Substitutions in a minibinder against an actinomycete monooxygenase

The binder, an 88-residue miniprotein, covered an exposed strand edge and adjoining loops on a monooxygenase from Actinomycetes. All structures and outcomes here were computed, and no affinity was measured.

Target: MTSMVTLAELDTASFRAAMAHFPTGVTLIAQGTPPDLEVMTANSFMSVSLQPMLVLISVQLGSRMRLRLDQTDTFAVHVLHADQQELAAVFARHDRPSGLEAARLLTEPVASFECVQHARHRAGDHVLYLGRVTAIRVSPEPAPSLLFHRGMFGSTT

Starting binder: SPDELLEEVILENKENIKEVLEELAKQFPVQNLKFKENAVKARISIKKAYIQVILFDKNGKPVDMNYFVKEEPGTGILEKIKKLKNLQ

Predicted starting complex, target first:
């Protein structure tokens, strides 16, 4: 017997469970510079355009990051490597560090995208931010990327 | 082609490398520029659509790779980089 036979209603938990079958990379969204720095873990990162170079992030309406992004015009997205699993866990929490404490925890990612905001759009209980990429930093050392799949961290080969 | 190489400059002076990176960070707003202190050489490739900066340590190993995306032609940054090269 499959769970499809027993489902009666779609709710947010079942939506999240279904979406978790889609594996993603893991990023940190960062805004500001020490001592005025906010960082949060996100997996809702995508490439949007090559010309201009655009990326997209999705941020919950009630988050501290959303309030900050509405008051500023820059942000960065850091793509995490597999050894940064604990860093991803720290910045996924509601009580995540900020400011100098956050800065002390950060380590070099696989890649970083420096962005200026290109556009934003309220989308239900989130805001979508399109970022125009102004600079990219890439680690010269090969490293497997951190993955998130079905509620679990993993890595590329 | 956006990857067409227009000019390549080698800098081997740490202060000149820092100065170029700081100027690029001003022109291409970068929130968190960090200079790799073990870098002793930079290869700066001016491409049609972007500027690539690769930093190397004393053993020739790459230690930093940066790409600065051009919005407009004729930024003047090439003239500044050439000026710093000539001071070496």
């Amino acid at each position: 017997m499959t769970s499809m036979v027993t489902l009666a209603e779609l709710d947010t938990a079942s939506f999240r469970a279904a979406m978790a079958h889609f594996p993603t990379g893991v990023t940190l969204i960062a805004q500001g510079t020490p001592p005025d720095l906010e960082v949060m873990t996100a997996n809702s990162f995508m490439s949007v355009s090559l010309q201009p170079m655009l990326v997209l992030i999705s941020v919950q309406l009630g988050s501290r990051m959303r309030l900050r992004l509405d008051q500023t015009d820059t942000f960065a997205v850091h793509v995490l490597h597999a050894d940064q699993q604990e860093l991803a866990a720290v910045f996924a929490r509601h009580d995540r560090p900020s400011g100098l404490e956050a800065a002390r925890l950060l380590t070099e990612p696989v890649a970083s995208f420096e962005c200026v905001q290109h556009a934003r759009h309220r989308a239900g209980d989130h805001v979508l931010y399109l970022g125009r990429v102004t600079a990219i930093r890439v680690s010269p050392e090969p490293a497997p990327s951190l993955l998130f799949h079905r509620g679990m961290f993993g890595s590329t080969t | 082609s956006p990857d067409e190489l227009l000019e390549e400059v080698i800098l081997e002076n740490k202060e000149n490398i820092k100065e170029v990176l700081e100027e690029l960070a001003k022109q291409f707003p970068v929130q968190n520029l960090k200079f790799k202190e073990n870098a002793v050489k930079a290869r700066i490739s001016i491409k049609k659509a972007y500027i690539q900066v690769i930093l190397f340590d004393k053993n020739g190993k790459p230690v930093d790779m940066n790409y600065f995306v051009k919005e407009e032609p004729g930024t003047g940054i090439l003239e500044k980089i050439k000026k710093l090269k000539n001071l070496q």

The binder's fourth strand paired with the target's, joining M65, Y67 and V69 by backbone hydrogen bonds to target V138, I136 and T134, respectively. Salt bridges flanked this pairing, and a binder loop lay near target E114. Each mutant was made from, and compared with, the current lead, initially the starting design.

Mutant 1. M65->I replaced a binder methionine that rested against target P140 and paired with the V138 backbone. The modelled interface deteriorated sharply, leaving no reliable binding arrangement. Isoleucine can make the same backbone bond, so its shorter, branched side chain may have been the difficulty.

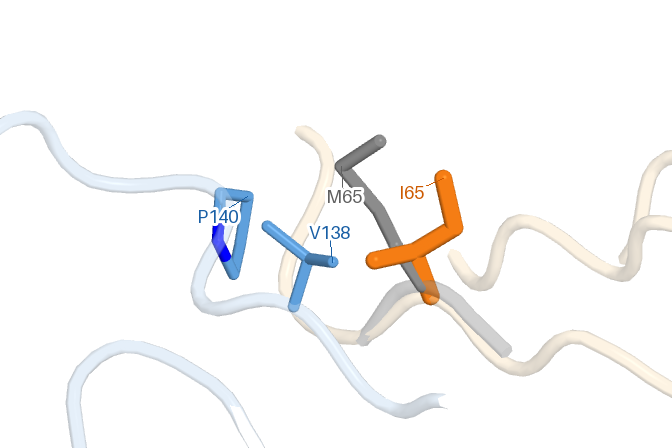
M65->I beside target V138 and P140, with the old side chain gray, the new one orange and target residues blue. Only one of the repeated predictions is pictured each time, with dashes for its possible hydrogen bonds; the text goes by what most predictions agree on, which may be fewer bonds.

Mutant 2. F28->Y added a hydroxyl to a binder loop residue that only grazed target T134. This was expected to reduce affinity greatly, and the binder could not be placed with confidence. So slight a contact did not explain the loss.

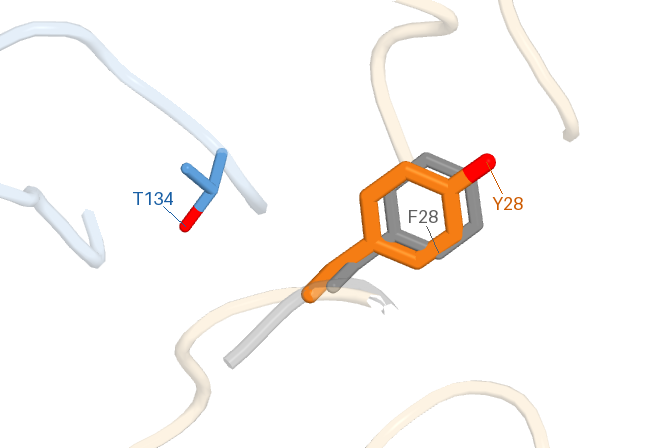
F28->Y near target T134.

Mutant 3. Q31->N and E71->N were made together. Binder Q31 had hydrogen-bonded to target T74, the G32 backbone and, through its own backbone, E114, while lying against T74 and F75; binder E71 had formed a salt bridge with target R132. The modelled interface deteriorated severely, with no dependable placement. Shorter reach at 31 or lost charge at 71 could have been responsible.

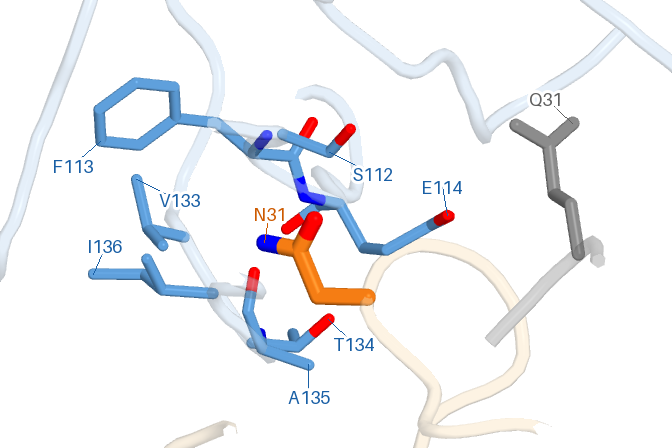
Q31->N with target S112 to E114 and V133 to I136.

Mutant 4. F28->T put a small polar residue at the binder position that brushed target T134. A large reduction in affinity was expected, and the docking became uncertain. Since tyrosine had also fared badly, phenylalanine may have supported the binder's own loop.

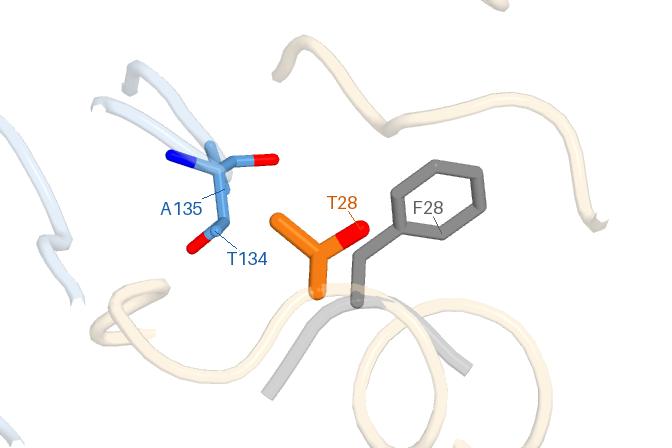
F28->T near target T134 and A135.

Mutant 5. P62->V replaced a binder proline in marginal contact with target P140. The modelled interface deteriorated markedly and had no well-defined geometry. Proline restricts the backbone and may have shaped the loop entering the pairing strand.

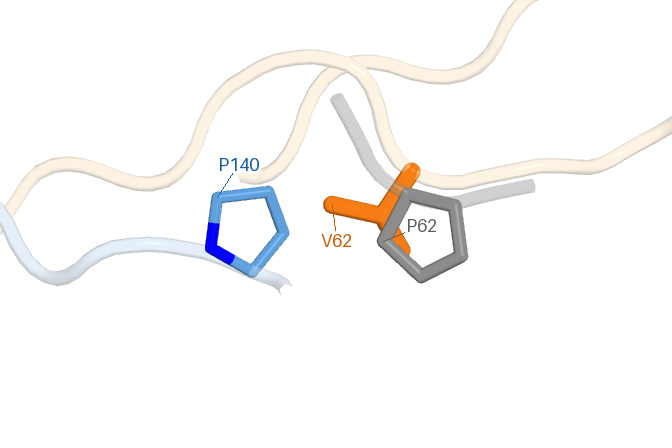
P62->V near target P140.

Mutant 6. M65->W placed a large aromatic side chain where binder methionine met target P140 and paired with V138. The substitution was expected to reduce affinity substantially, and no convincing complex emerged. Like isoleucine, rigid tryptophan may have been unable to follow methionine's fit.

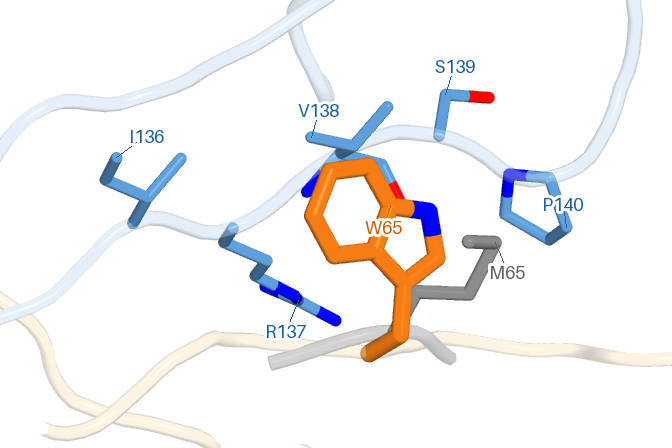
M65->W alongside target I136 to P140.

Mutant 7. M65->G removed the same binder side chain from against target P140. Here too the modelled interface deteriorated badly, and the binder's position was unresolved. Glycine offers little packing and favors strands poorly. Together, the substitutions at 65 suggested a need for a long, flexible, nonpolar side chain.

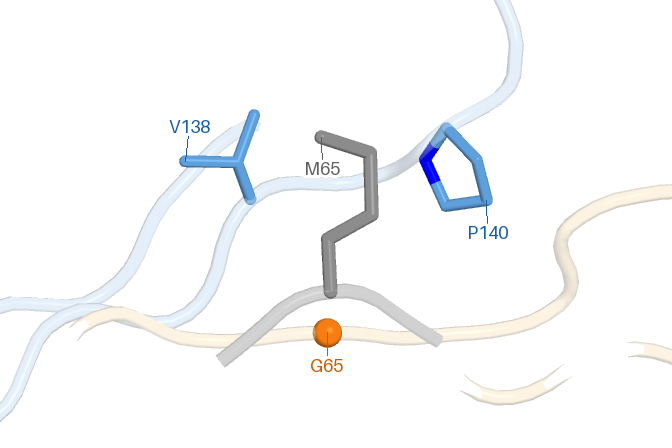
M65->G beside target V138 and P140.

Mutant 8. V30->K introduced a positive charge where binder valine lay against target E114. Expected affinity was greatly reduced, with no trustworthy binding mode. Although lysine might have paired with the glutamate, valine's compact nonpolar shape apparently mattered more.

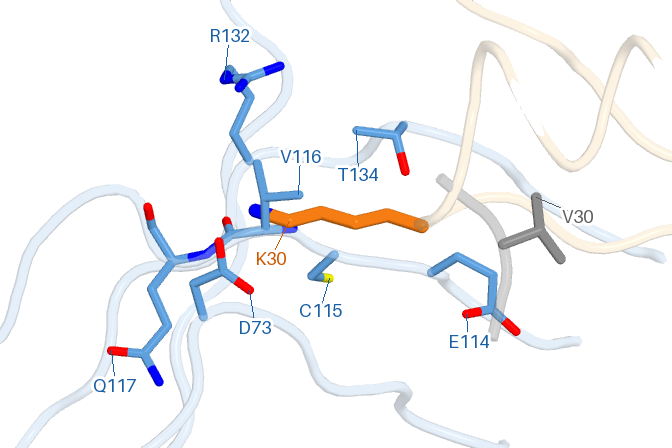
V30->K amid target D73, E114 to Q117, R132 and T134.

Mutant 9. N32->F replaced a binder loop asparagine that scarcely reached target E114. The modelled interface improved, and this mutant became the current lead. The ring settled against target H78 and L106 to P109, probably burying surface that asparagine had left unused. Elsewhere, binder N66 gained contact with target R137, while binder V69 lost contact with V133.

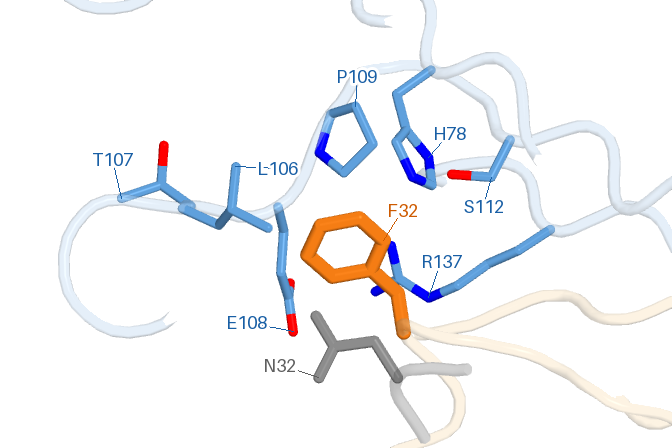
N32->F with target H78, L106 to P109, S112 and R137.

Mutant 10. P62->D changed the binder proline, which now lay directly against target P140. A steep reduction in affinity was expected, and the complex could not be modelled reliably. As with valine, the loss of proline's backbone constraint was a plausible cause.

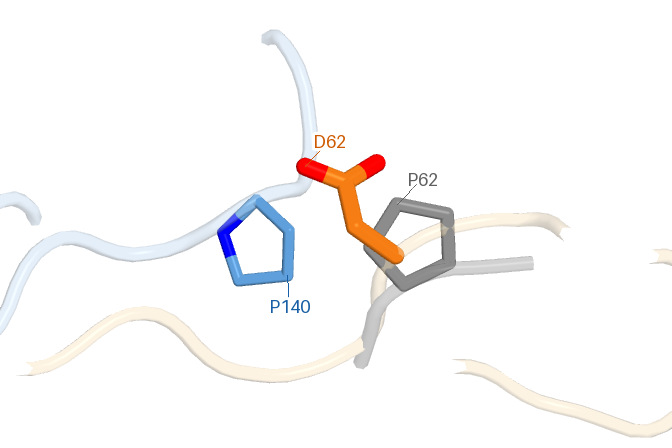
P62->D near target P140.

Mutant 11. Q31->F was combined with V63->I. In the current lead, binder Q31 hydrogen-bonded to target H78 and, through its backbone, to E114; binder V63 only skimmed target P140. The pair was expected to enhance affinity, and both were carried forward. F31 gave up the H78 bond, kept the backbone bond and nestled against target P34 and L106, whereas I63 remained peripheral. The new hydrophobic contact was a plausible explanation, but neither substitution was tested alone.

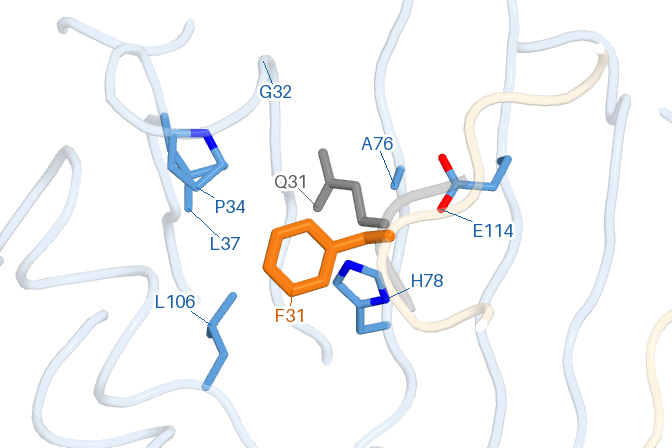
Q31->F among target G32, P34, L37, A76, H78, L106 and E114.

Mutant 12. D64->A and E71->M removed the binder charges that paired with target R137 and R132, respectively. The modelled interface deteriorated drastically, leaving no credible placement. These salt bridges may have held the strand in register, although their separate contributions remained unknown.

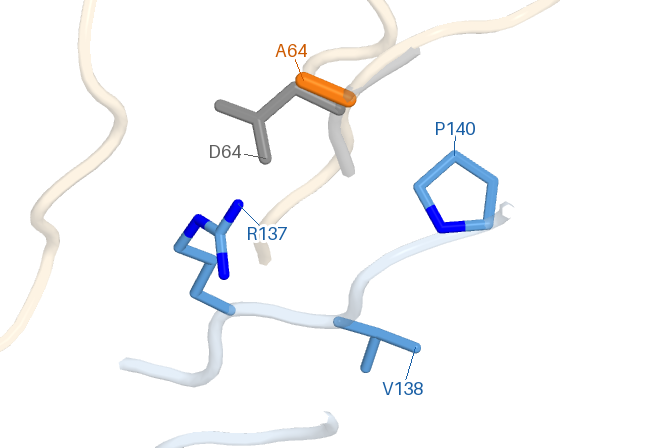
D64->A near target R137, V138 and P140.

Mutant 13. P29->K replaced a binder loop proline at the fringe of target E114. This was expected to reduce affinity considerably. K29 lay against target T74; binder F31 exchanged target L106 for T33, and binder N66 lost R137. New bonds from the binder F32 backbone to target R137 and from binder K61 to target E141 did not compensate. Removing proline may have loosened the loop that presented F31.

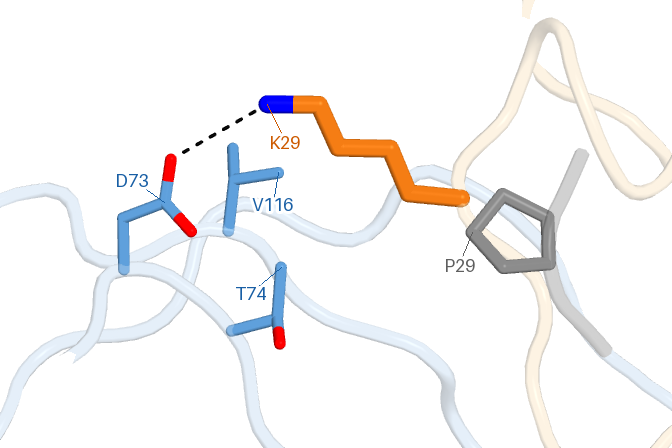
P29->K near target D73, T74 and V116.

Mutant 14. N66->F enlarged a binder strand residue that lay against target R137. The modelled interface improved, making this the current lead. F66 retained the contact, and an aromatic face can suit both the aliphatic stem and the charged head of arginine. Binder K61 also gained packing and a salt bridge with target E141, though binder D64 came near the like-charged target E108.

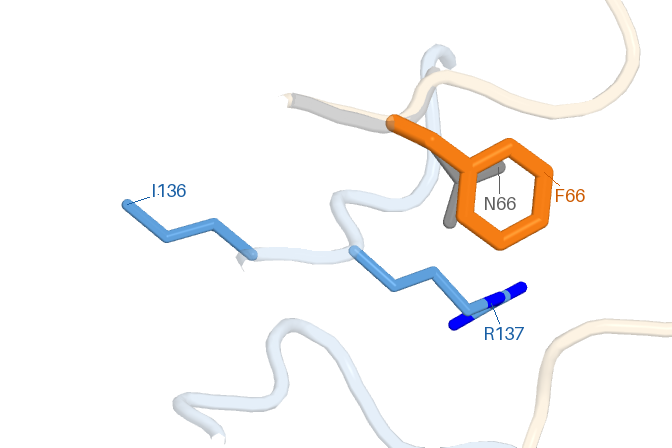
N66->F beside target I136 and R137.

Mutant 15. V30->A shortened the binder side chain resting on target E114. The modelled interface deteriorated, though less than in the earlier losses. A30 met target A76 and bonded through its backbone to H78, while binder F28 reached target E114 and A135, and binder P29 reached T33. Binder F31, however, lost target P34, L106 and its backbone bond to E114. Taken with the lysine result, this suggested that valine's size kept the loop seated.

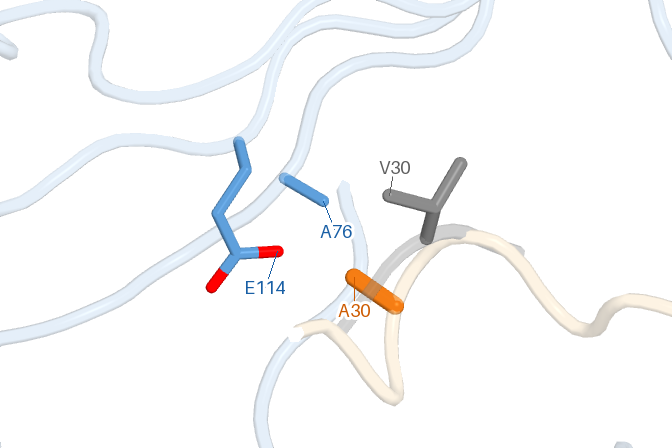
V30->A near target A76 and E114.

Mutant 16. P29->K was tried again, now with F66 present, at the binder proline that grazed target E114. Once more, the substitution was expected to reduce affinity sharply. K29 made only glancing contact with target T74 and E114; binder F31 lost target P34 and L106, and binder F32 lost T107. This again suggested that proline positioned the aromatic pair.

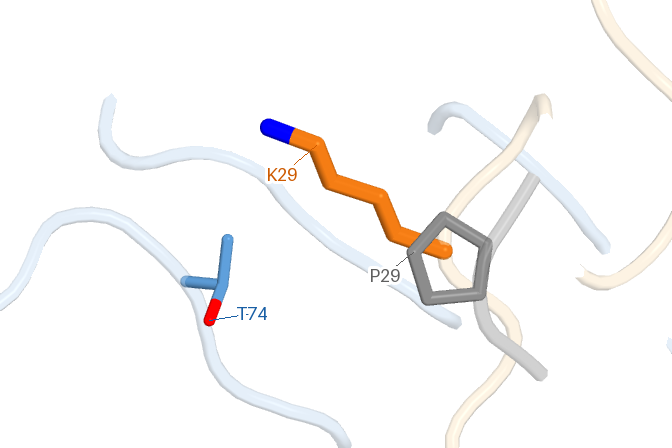
P29->K near target T74.

The best design overall was mutant 14, carrying Q31->F, N32->F, V63->I and N66->F. Its interface was predicted with confidence and was greatly improved over the start.

Final binder: SPDELLEEVILENKENIKEVLEELAKQFPVFFLKFKENAVKARISIKKAYIQVILFDKNGKPIDMFYFVKEEPGTGILEKIKKLKNLQ

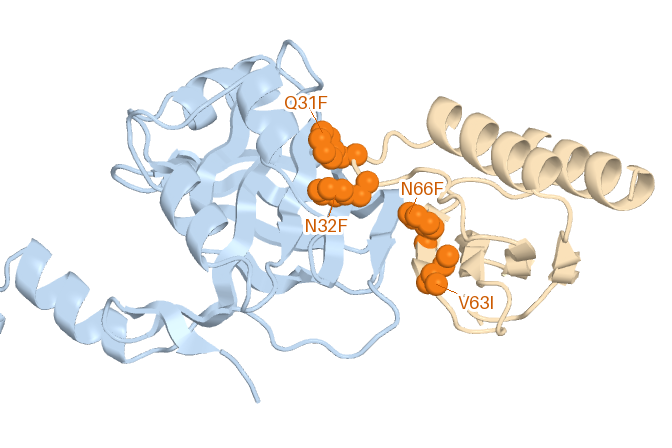
The whole final complex, with the target pale blue, the binder pale orange and side chains that differ from the start as orange spheres.

The predictions favored a binder that paired backbones with target T134, I136 and V138 through V69, Y67 and M65, with these side chains covering target M53 and T134, I136, and P140, respectively. They also favored aromatic side chains at binder 32, against target H78 and T107 to P109, and at 66, against target R137. Phenylalanine at 31 fitted target P34, L37 and L106, although its benefit was never separated from that of I63. Charge complementarity bordered the site: binder D64 and E71 met target R137 and R132, and binder K36 and K61 met target E108 and E141.

The changes to avoid, on these predictions, were replacing binder P29 or P62, altering F28 despite its slight contact, resizing V30, substituting branched, bulky or minimal residues for M65, and neutralizing D64 and E71 together.